Engineer: The target is a CpXC domain-containing protein from Acetobacterium: MNPIICPKCGSENTIVNFDSKALYTDVSRKIRNQDDTSLLTNPFYHCNHCKKNFGRDYRHLEKSTIRIDVNTYKTGTVSQTITFYKTTSGATFEGPFQCYYPDLPELYFNQEDCSRFLKDFYKLNIIDWELDYGEVGSSHAFGWDLTIKFEDLQTFQSKGNDFYPPYWNGLMDLFISFGLPNIMNELGQNFL

The starting design is a 63-residue minibinder: RTFEEYIEQFLERLFANRPGEEAIAIFRRSFRSYLERHPERREELLALLREAARRRGLRVEEA

A model of the two together, with the target as the first chain:
Amino acid sequence: MNPIICPKCGSENTIVNFDSKALYTDVSRKIRNQDDTSLLTNPFYHCNHCKKNFGRDYRHLEKSTIRIDVNTYKTGTVSQTITFYKTTSGATFEGPFQCYYPDLPELYFNQEDCSRFLKDFYKLNIIDWELDYGEVGSSHAFGWDLTIKFEDLQTFQSKGNDFYPPYWNGLMDLFISFGLPNIMNELGQNFL
Amino acid sequence: RTFEEYIEQFLERLFANRPGEEAIAIFRRSFRSYLERHPERREELLALLREAARRRGLRVEEA
């Protein structure tokens, strides 16, 4: 049995919140600040280490997501970006592209693939990640950022340098489960 | 070459993470638009798919 891990600090010291209204929400509100956790749904979990709540019903965010960009980079090199975007019939993935792979195909997902991806994506508690995982003393040798764009034109952003959210490997595994490469692999060396 | 290596790795990841029939279906759907723009690569991609499936005891039905 895997513990429920806090997306902010990585602690396994978490408990279930005892709130019966957890799934009832008005999701027309825009995502502006991940610290504003009281506005959409009651969070399912509480972290006893960092005192933050996390884990929610994300179904409205799944439906309103129109674009996701996940970027990794190493200082002085070309970045690698995977882009998801919805289409009228499903979704398209693009990337990662390197200069010696100019012909790499875009990938099409149908409606069922798109829905499954978005459901699994939000199960990583993305909206509850910190805005910045960089810390004092970071080398800034490696970085990443994630951006989500919604139908109402609001965005969510999270980034880091040398440090990653606890669910980062889950995100990489999600991409791999759809055939996409692991964008952490020496930033493209596996294509040489 | 890089294109063949990309497709082989894509297939390896799909077959490692999904039931084989589902992996085949996802692959066919994922490259449909690309193959409309690049019909000259169709036999190459199908050959790579058939080889990956065959190694796992699966048969790829004709399109």
């Amino acid at each position: 049995m895997n513990p429920i891990i806090c997306p902010k600090c990585g602690s396994e010291n978490t408990i279930v919140n005892f709130d019966s209204k957890a799934l009832y929400t008005d999701v027309s509100r825009k995502i502006r600040n991940q610290d504003d956790t009281s506005l959409l749904t009651n969070p399912f979990y509480h972290c006893n280490h960092c005192k933050k709540n996390f884990g929610r019903d994300y179904r409205h965010l799944e439906k309103s997501t129109i674009r996701i960009d996940v970027n990794t980079y190493k200082t002085g090199t070309v970045s690698q970006t995977i882009t998801f975007y919805k289409t009228t019939s499903g979704a398209t993935f693009e990337g990662p592209f390197q200069c010696y792979y100019p012909d790499l195909p875009e990938l099409y997902f149908n409606q069922e693939d798109c829905s499954r991806f978005l459901k699994d994506f939000y199960k990583l508690n993305i909206i509850d990640w910190e805005l910045d995982y960089g810390e004092v003393g970071s080398s800034h040798a490696f970085g990443w950022d994630l951006t989500i764009k919604f139908e109402d034109l609001q965005t969510f952003q999270s980034k880091g340098n040398d440090f990653y959210p606890p669910y980062w490997n889950g995100l990489m595994d999600l991409f791999i489960s759809f055939g996409l490469p692991n964008i952490m692999n020496e930033l493209g060396q596996n294509f040489l | 070459r890089t294109f063949e290596e990309y497709i082989e790795q894509f297939l390896e990841r799909l077959f490692a993470n999904r039931p084989g029939e589902e992996a085949i279906a996802i692959f066919r759907r994922s490259f449909r638009s690309y193959l409309e723009r690049h019909p000259e690569r169709r036999e190459e991609l199908l050959a790579l798919l058939r080889e990956a499936a065959r190694r796992r005891g699966l048969r790829v039905e004709e399109a």

How does it sit?

Analyst: Two helices make the contacts. From the first, Phe3, Tyr6, Phe10 and Leu14 cover a largely nonpolar target surface that includes Leu104, Pro105, Leu107 and Phe178, while Arg13 hydrogen-bonds to the backbone of target Gly179 and Leu180. From the second, Phe31 and Tyr34 rest on target Pro105, and Glu22, Arg29 and Arg37 form salt bridges. All structures and outcomes here come from computer prediction, with nothing measured in an assay.

Engineer: After changing binder glutamate 22 to serine, how well does it bind?

Analyst: Probably far less well. Glu22 forms a salt bridge with target Arg116, which short, neutral serine cannot keep. The variant has no reliable pose, so blaming the lost charge pair is an inference.

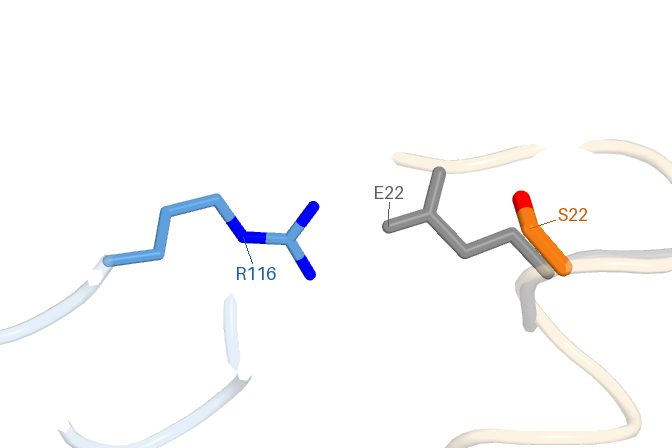
Glutamate 22 to serine near target Arg116, overlaid on the earlier pose, with the old side chain gray, the new one orange and target residues blue. Throughout, dashed lines are the polar contacts of just the one model drawn; a bond that most other predictions lack is treated as absent in the text.

Engineer: What is the expected effect of arginine 41 to leucine?

Analyst: It is expected to diminish binding greatly. Arg41, on the third helix, has no steady target contact, yet the variant cannot be placed with confidence. The contacts do not explain this.

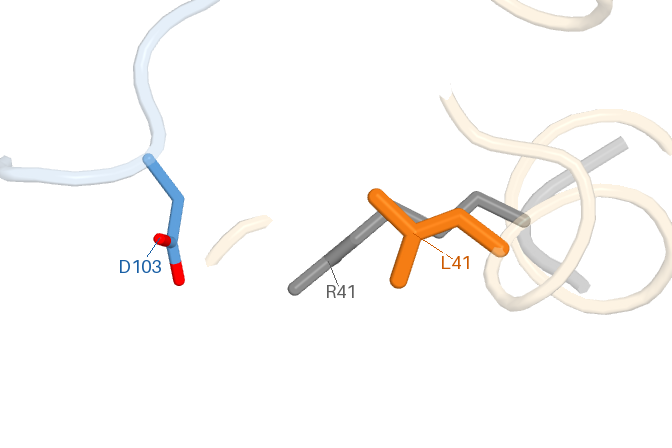
Arginine 41 to leucine, overlaid on the earlier pose, with target Asp103.

Engineer: Does arginine 29 to tyrosine make the binder more or less sticky?

Analyst: Less sticky, by prediction. Position 29 trades a salt bridge with target Asp113 for packing on Tyr108 and Phe109. Binder Arg18 takes over the bridge, but Glu22 now lies near the like-charged Asp113, Leu14 leaves target Phe178, and Ser30 loses its backbone hydrogen bond to Tyr108. The ring apparently does not repay those losses.

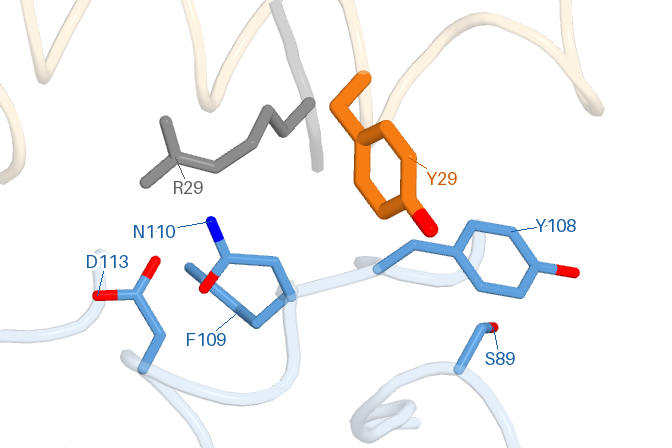
Arginine 29 to tyrosine, with target Tyr108, Phe109 and Asp113.

Engineer: How does it bind with asparagine 17 to tyrosine plus arginine 41 to histidine?

Analyst: Probably much less well, with no dependable pose. Asn17 sits against target Ser177, where a ring may be too bulky, but the simultaneous change at 41 prevents assigning the loss.

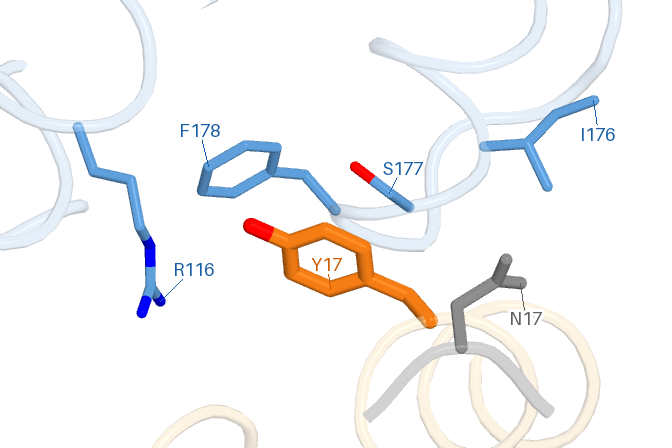
Asparagine 17 to tyrosine, overlaid on the earlier pose, with target Ile176, Ser177 and Phe178.

Engineer: What should I expect from arginine 1 to methionine?

Analyst: It is expected to enhance binding. Arg1 makes no steady contact, whereas Met1 packs on target Phe97, Tyr101, Leu104 and Phe191, and binder Tyr6 also reaches Phe97. A flexible, nonpolar side chain plausibly suits this aromatic patch better than a charge. This variant becomes the baseline.

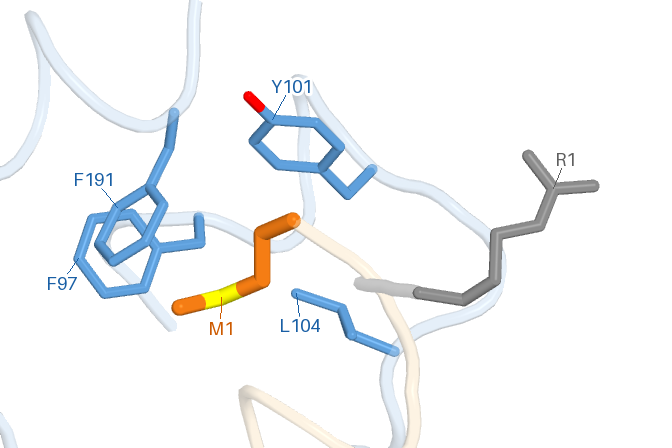
Arginine 1 to methionine, with the old binder overlaid on the new pose, beside target Phe97, Tyr101, Leu104 and Phe191.

Engineer: What does tyrosine 6 to arginine do to stickiness?

Analyst: The binder is predicted to be far less sticky, and its placement becomes uncertain. Tyr6 lies on target Phe97, Leu104 and Pro105. Those nonpolar surfaces suit a ring and would offer little to a positive charge.

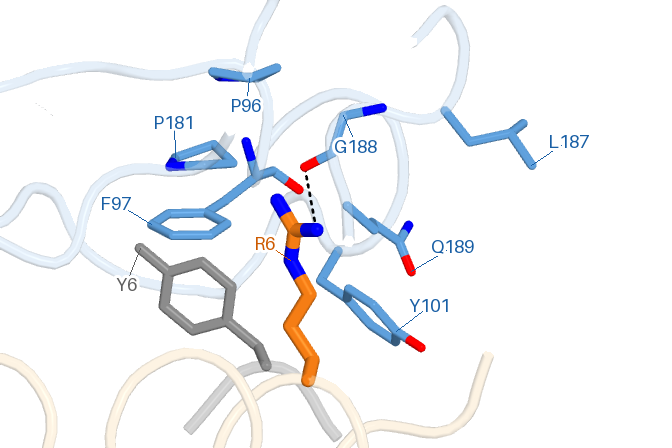
Tyrosine 6 to arginine, with target Phe97, Tyr101 and Pro181.

Engineer: After isoleucine 26 to glutamate, how well does it bind?

Analyst: Probably far less well, with no convincing pose. Ile26 only grazes target Arg116, so little direct contact is at stake. Glutamate could in principle pair with that arginine, but a charge near target Phe178 and the acidic Asp113 may cost more.

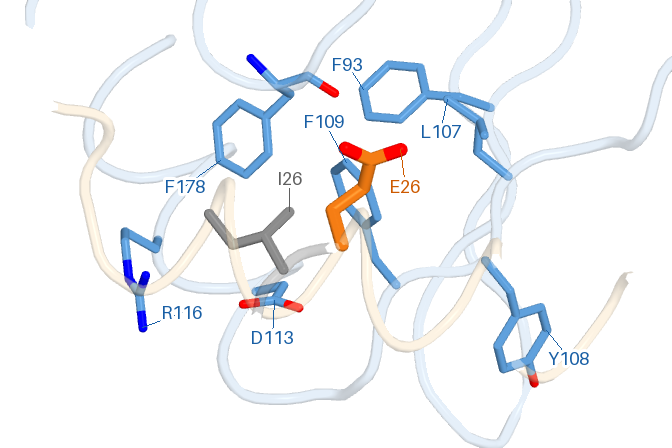
Isoleucine 26 to glutamate, overlaid on the earlier pose, with target Asp113, Arg116 and Phe178.

Engineer: What is expected of asparagine 17 to serine together with serine 30 to glutamine?

Analyst: They should enhance binding, according to the prediction. Ser17 keeps the contact with target Ser177. Gln30 retains the backbone hydrogen bond to target Tyr108, and its longer side chain adds packing on Phe109 and a hydrogen bond to the Phe178 backbone. Binder Met1 loses Phe191. The new contacts belong to Gln30, but neither change is isolated, so the credit is shared. Both join the baseline.

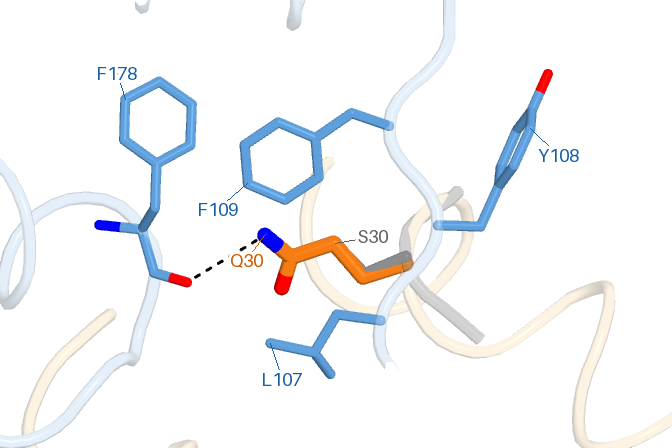
Serine 30 to glutamine, with target Tyr108, Phe109 and Phe178.

Engineer: Is it more or less sticky with serine 17 to tryptophan and tyrosine 34 to tryptophan?

Analyst: Much less sticky, as modelled. Trp17 spreads beyond target Ser177 to Gly170, Asp173 and Leu174, and Trp34 stays on Pro105. However, binder Leu14 loses Phe178 and Gly179, and Tyr6 loses a hydrogen bond to target Gln98. Bulk at 17 may lever the first helix away, though either change could be responsible.

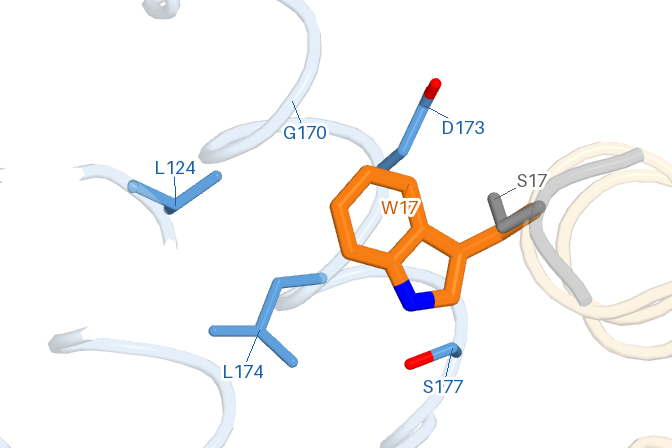
Serine 17 to tryptophan, with the old binder overlaid on the new pose, beside target Gly170, Asp173, Leu174 and Ser177.

Engineer: How does it bind after isoleucine 26 to leucine?

Analyst: Probably better than before. In this baseline Ile26 has no steady contact, while Leu26 packs on target Phe178. Leucine branches farther from the backbone, which seems to bring its tip to the ring. The gain comes despite Met1 losing target Phe97 and Tyr101, and Tyr6 losing Phe97. Leu26 is carried forward.

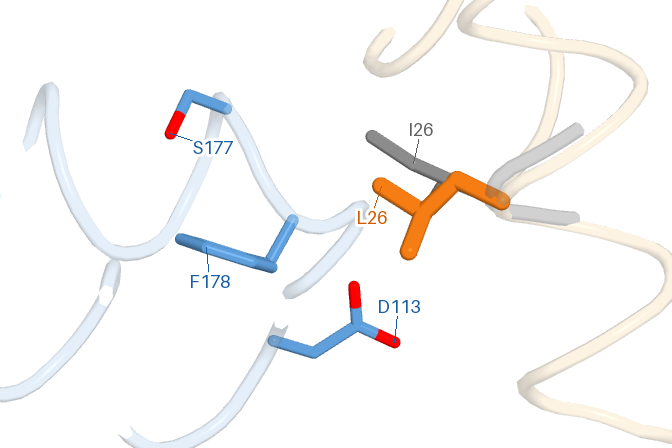
Isoleucine 26 to leucine, with target Asp113, Ser177 and Phe178.

Engineer: What is the expected effect of tyrosine 34 to leucine?

Analyst: It is expected to diminish binding. Both residues touch target Pro105, and binder Met1 and Tyr6 even regain Phe97, so the contacts alone give no clear reason. Aromatic faces stack well on proline, and leucine may cover it less effectively.

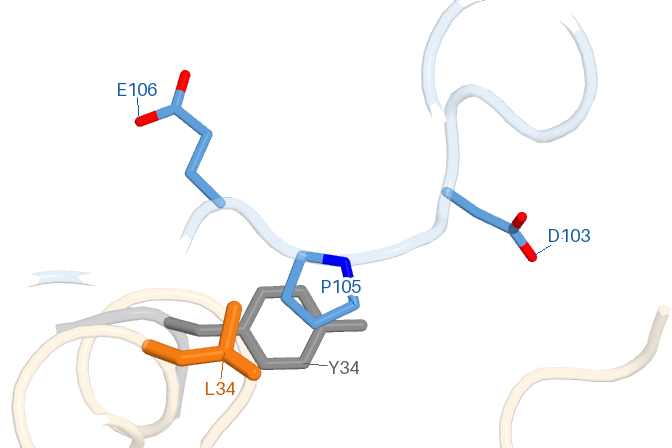
Tyrosine 34 to leucine, with target Asp103, Pro105 and Glu106.

Engineer: How sticky is the serine 17 to leucine variant?

Analyst: Far less sticky in the prediction, which settles on no trustworthy pose. Ser17 fits against target Ser177, and a larger, greasy side chain probably crowds that spot. This agrees with the tyrosine and tryptophan variants, this time without a second change.

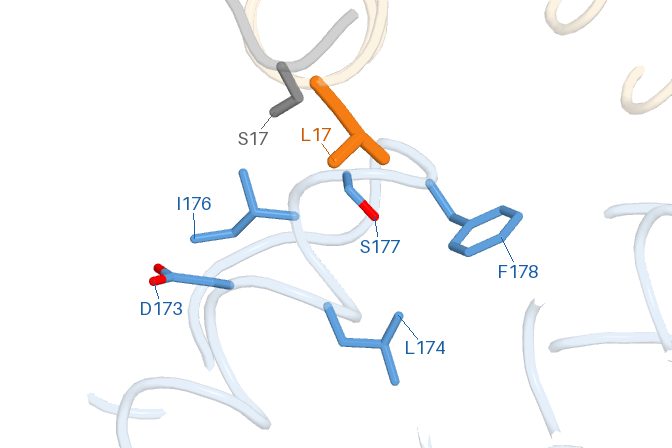
Serine 17 to leucine, overlaid on the earlier pose, with target Asp173, Ile176 and Ser177.

Engineer: And how well does it bind with serine 17 to glycine?

Analyst: Probably less well. Gly17 hardly reaches target Ser177, and binder Arg18 ends up near the like-charged Arg116. Glycine also tends to loosen helices. The position seems to need a small side chain, but still to need one.

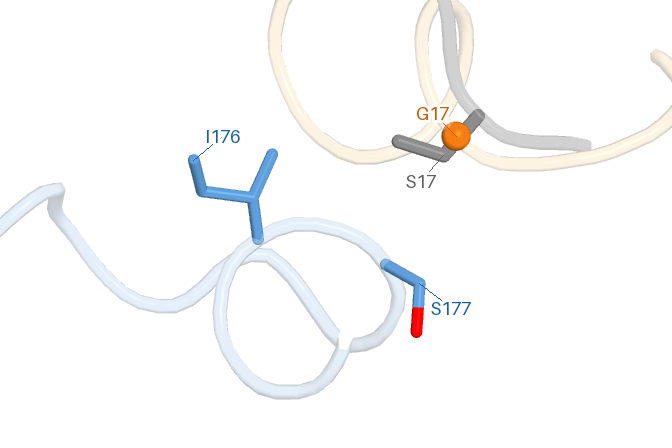
Serine 17 to glycine, with target Ile176 and Ser177.

Engineer: What do you expect from phenylalanine 10 to glutamate?

Analyst: A large drop in predicted binding, with no firm placement. Phe10 lies on target Leu107 and Gly179, where the lack of a side chain lets a ring come close. Glutamate would give up that packing and likely bury an unpaired charge.

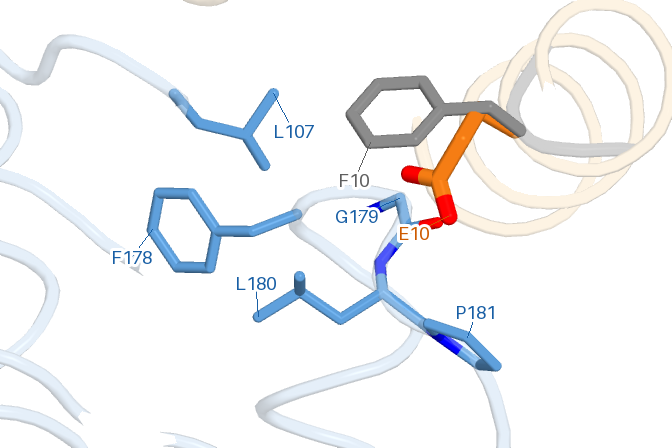
Phenylalanine 10 to glutamate, overlaid on the earlier pose, with target Leu107, Phe178 and Gly179.

Engineer: Does leucine 26 to valine make it more or less sticky?

Analyst: Less sticky, by prediction. The packing on target Phe178 disappears, and renewed contacts from Met1 and Tyr6 to target Phe97 do not make up for it. Like isoleucine, valine branches close to the backbone and apparently falls short of the ring.

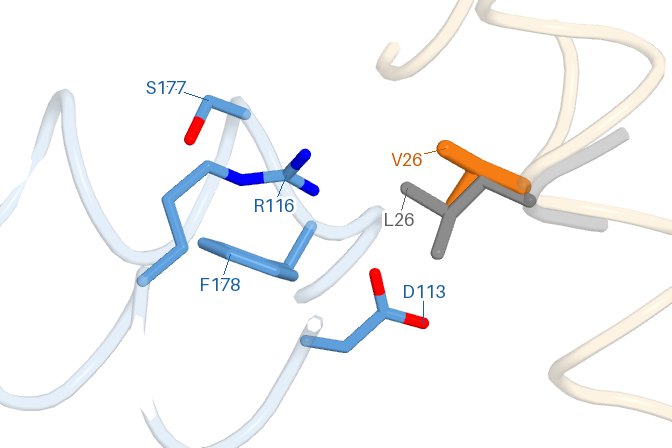
Leucine 26 to valine, with target Arg116, Ser177 and Phe178.

Engineer: After phenylalanine 3 to leucine plus leucine 26 to alanine, how does it bind?

Analyst: Probably far less well, and no reliable pose emerges. In the baseline, Phe3 packs on target Tyr101 and Leu26 on Phe178. Both side chains shrink. The valine result makes Ala26 a suspect, but the share due to Leu3 is unknown.

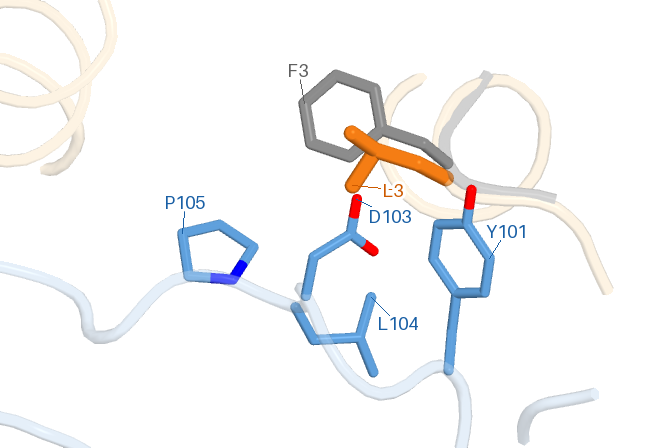
Phenylalanine 3 to leucine, overlaid on the earlier pose, with target Tyr101, Leu104 and Pro105.

Engineer: What is the expected effect of methionine 1 to alanine?

Analyst: Essentially no effect on binding is expected. In this baseline Met1 only brushes target Tyr101, as does Ala1. Binder Arg32 gains target Tyr108 while Tyr6 loses Pro105. Methionine's earlier benefit may have depended on packing that has since faded, or partly on removing arginine. The baseline keeps Met1.

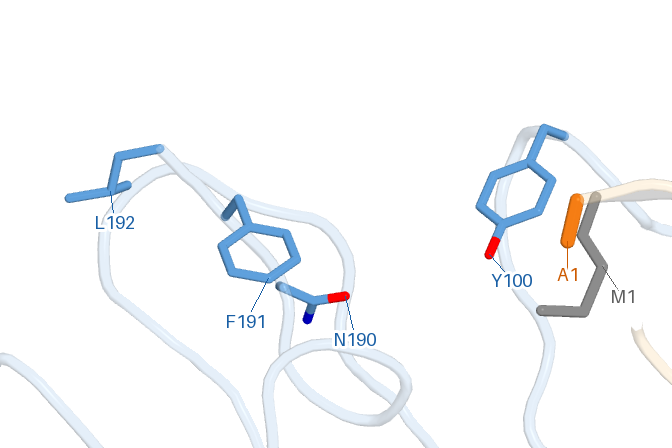
Methionine 1 to alanine, with target Tyr100, Asn190 and Phe191.

Engineer: How sticky is it with phenylalanine 31 to tryptophan and tyrosine 34 to leucine?

Analyst: About equally sticky, as modelled. Trp31 keeps target Pro105 and Leu107 and adds Leu104, while Leu34 stays on Pro105. Binder Phe3 also gains Leu104, and Tyr6 trades Pro105 for Phe97 and Pro181. Since Leu34 alone is unfavorable, the larger ring at 31 appears to compensate. Neither change is kept.

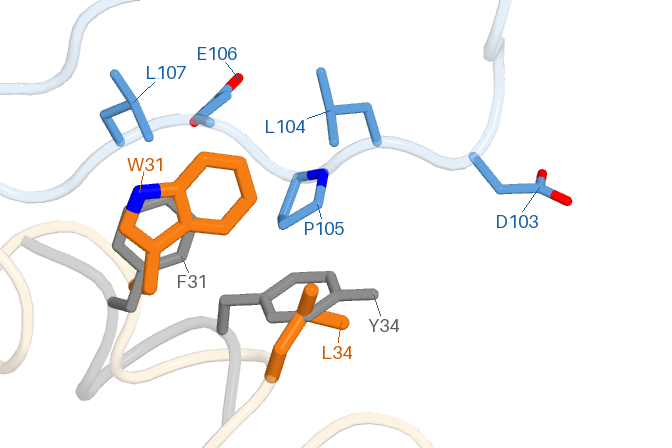
Phenylalanine 31 to tryptophan and tyrosine 34 to leucine, with target Leu104, Pro105 and Leu107.

Engineer: Which design is best overall?

Analyst: The baseline carrying Met1, Ser17, Leu26 and Gln30. Its modelled interface is confident, and it is predicted to bind far better than the start: MTFEEYIEQFLERLFASRPGEEAIALFRRQFRSYLERHPERREELLALLREAARRRGLRVEEA

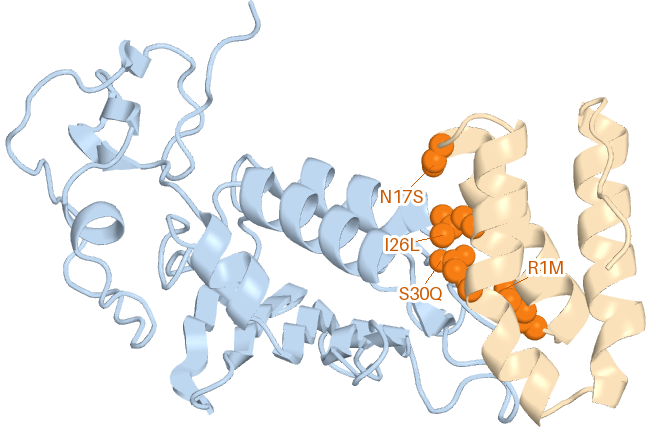
The final complex, with the target pale blue, the binder pale orange and the side chains that differ from the start as orange spheres.

Engineer: What does this target want from a binder?

Analyst: The predictions favor aromatic rings at binder positions 6, 10, 31 and 34, covering target Leu104, Pro105, Leu107 and Gly179. Phe3 on target Tyr101 extends that packing. Around target Phe178, they favor leucine at 26, alongside the unchanged Leu14. Arg13, Arg18 and Gln30 hydrogen-bond to the target backbone from Ser177 to Leu180, and Arg29 pairs with target Asp113. Position 17 suits a small polar residue such as serine, while position 1 accepts methionine or alanine.

They disfavor charges at 6, 10 and 26, shorter side chains at 26, and either bulk or glycine at 17. They also favor keeping Glu22 and Arg41, even though neither makes a steady target contact in the final model.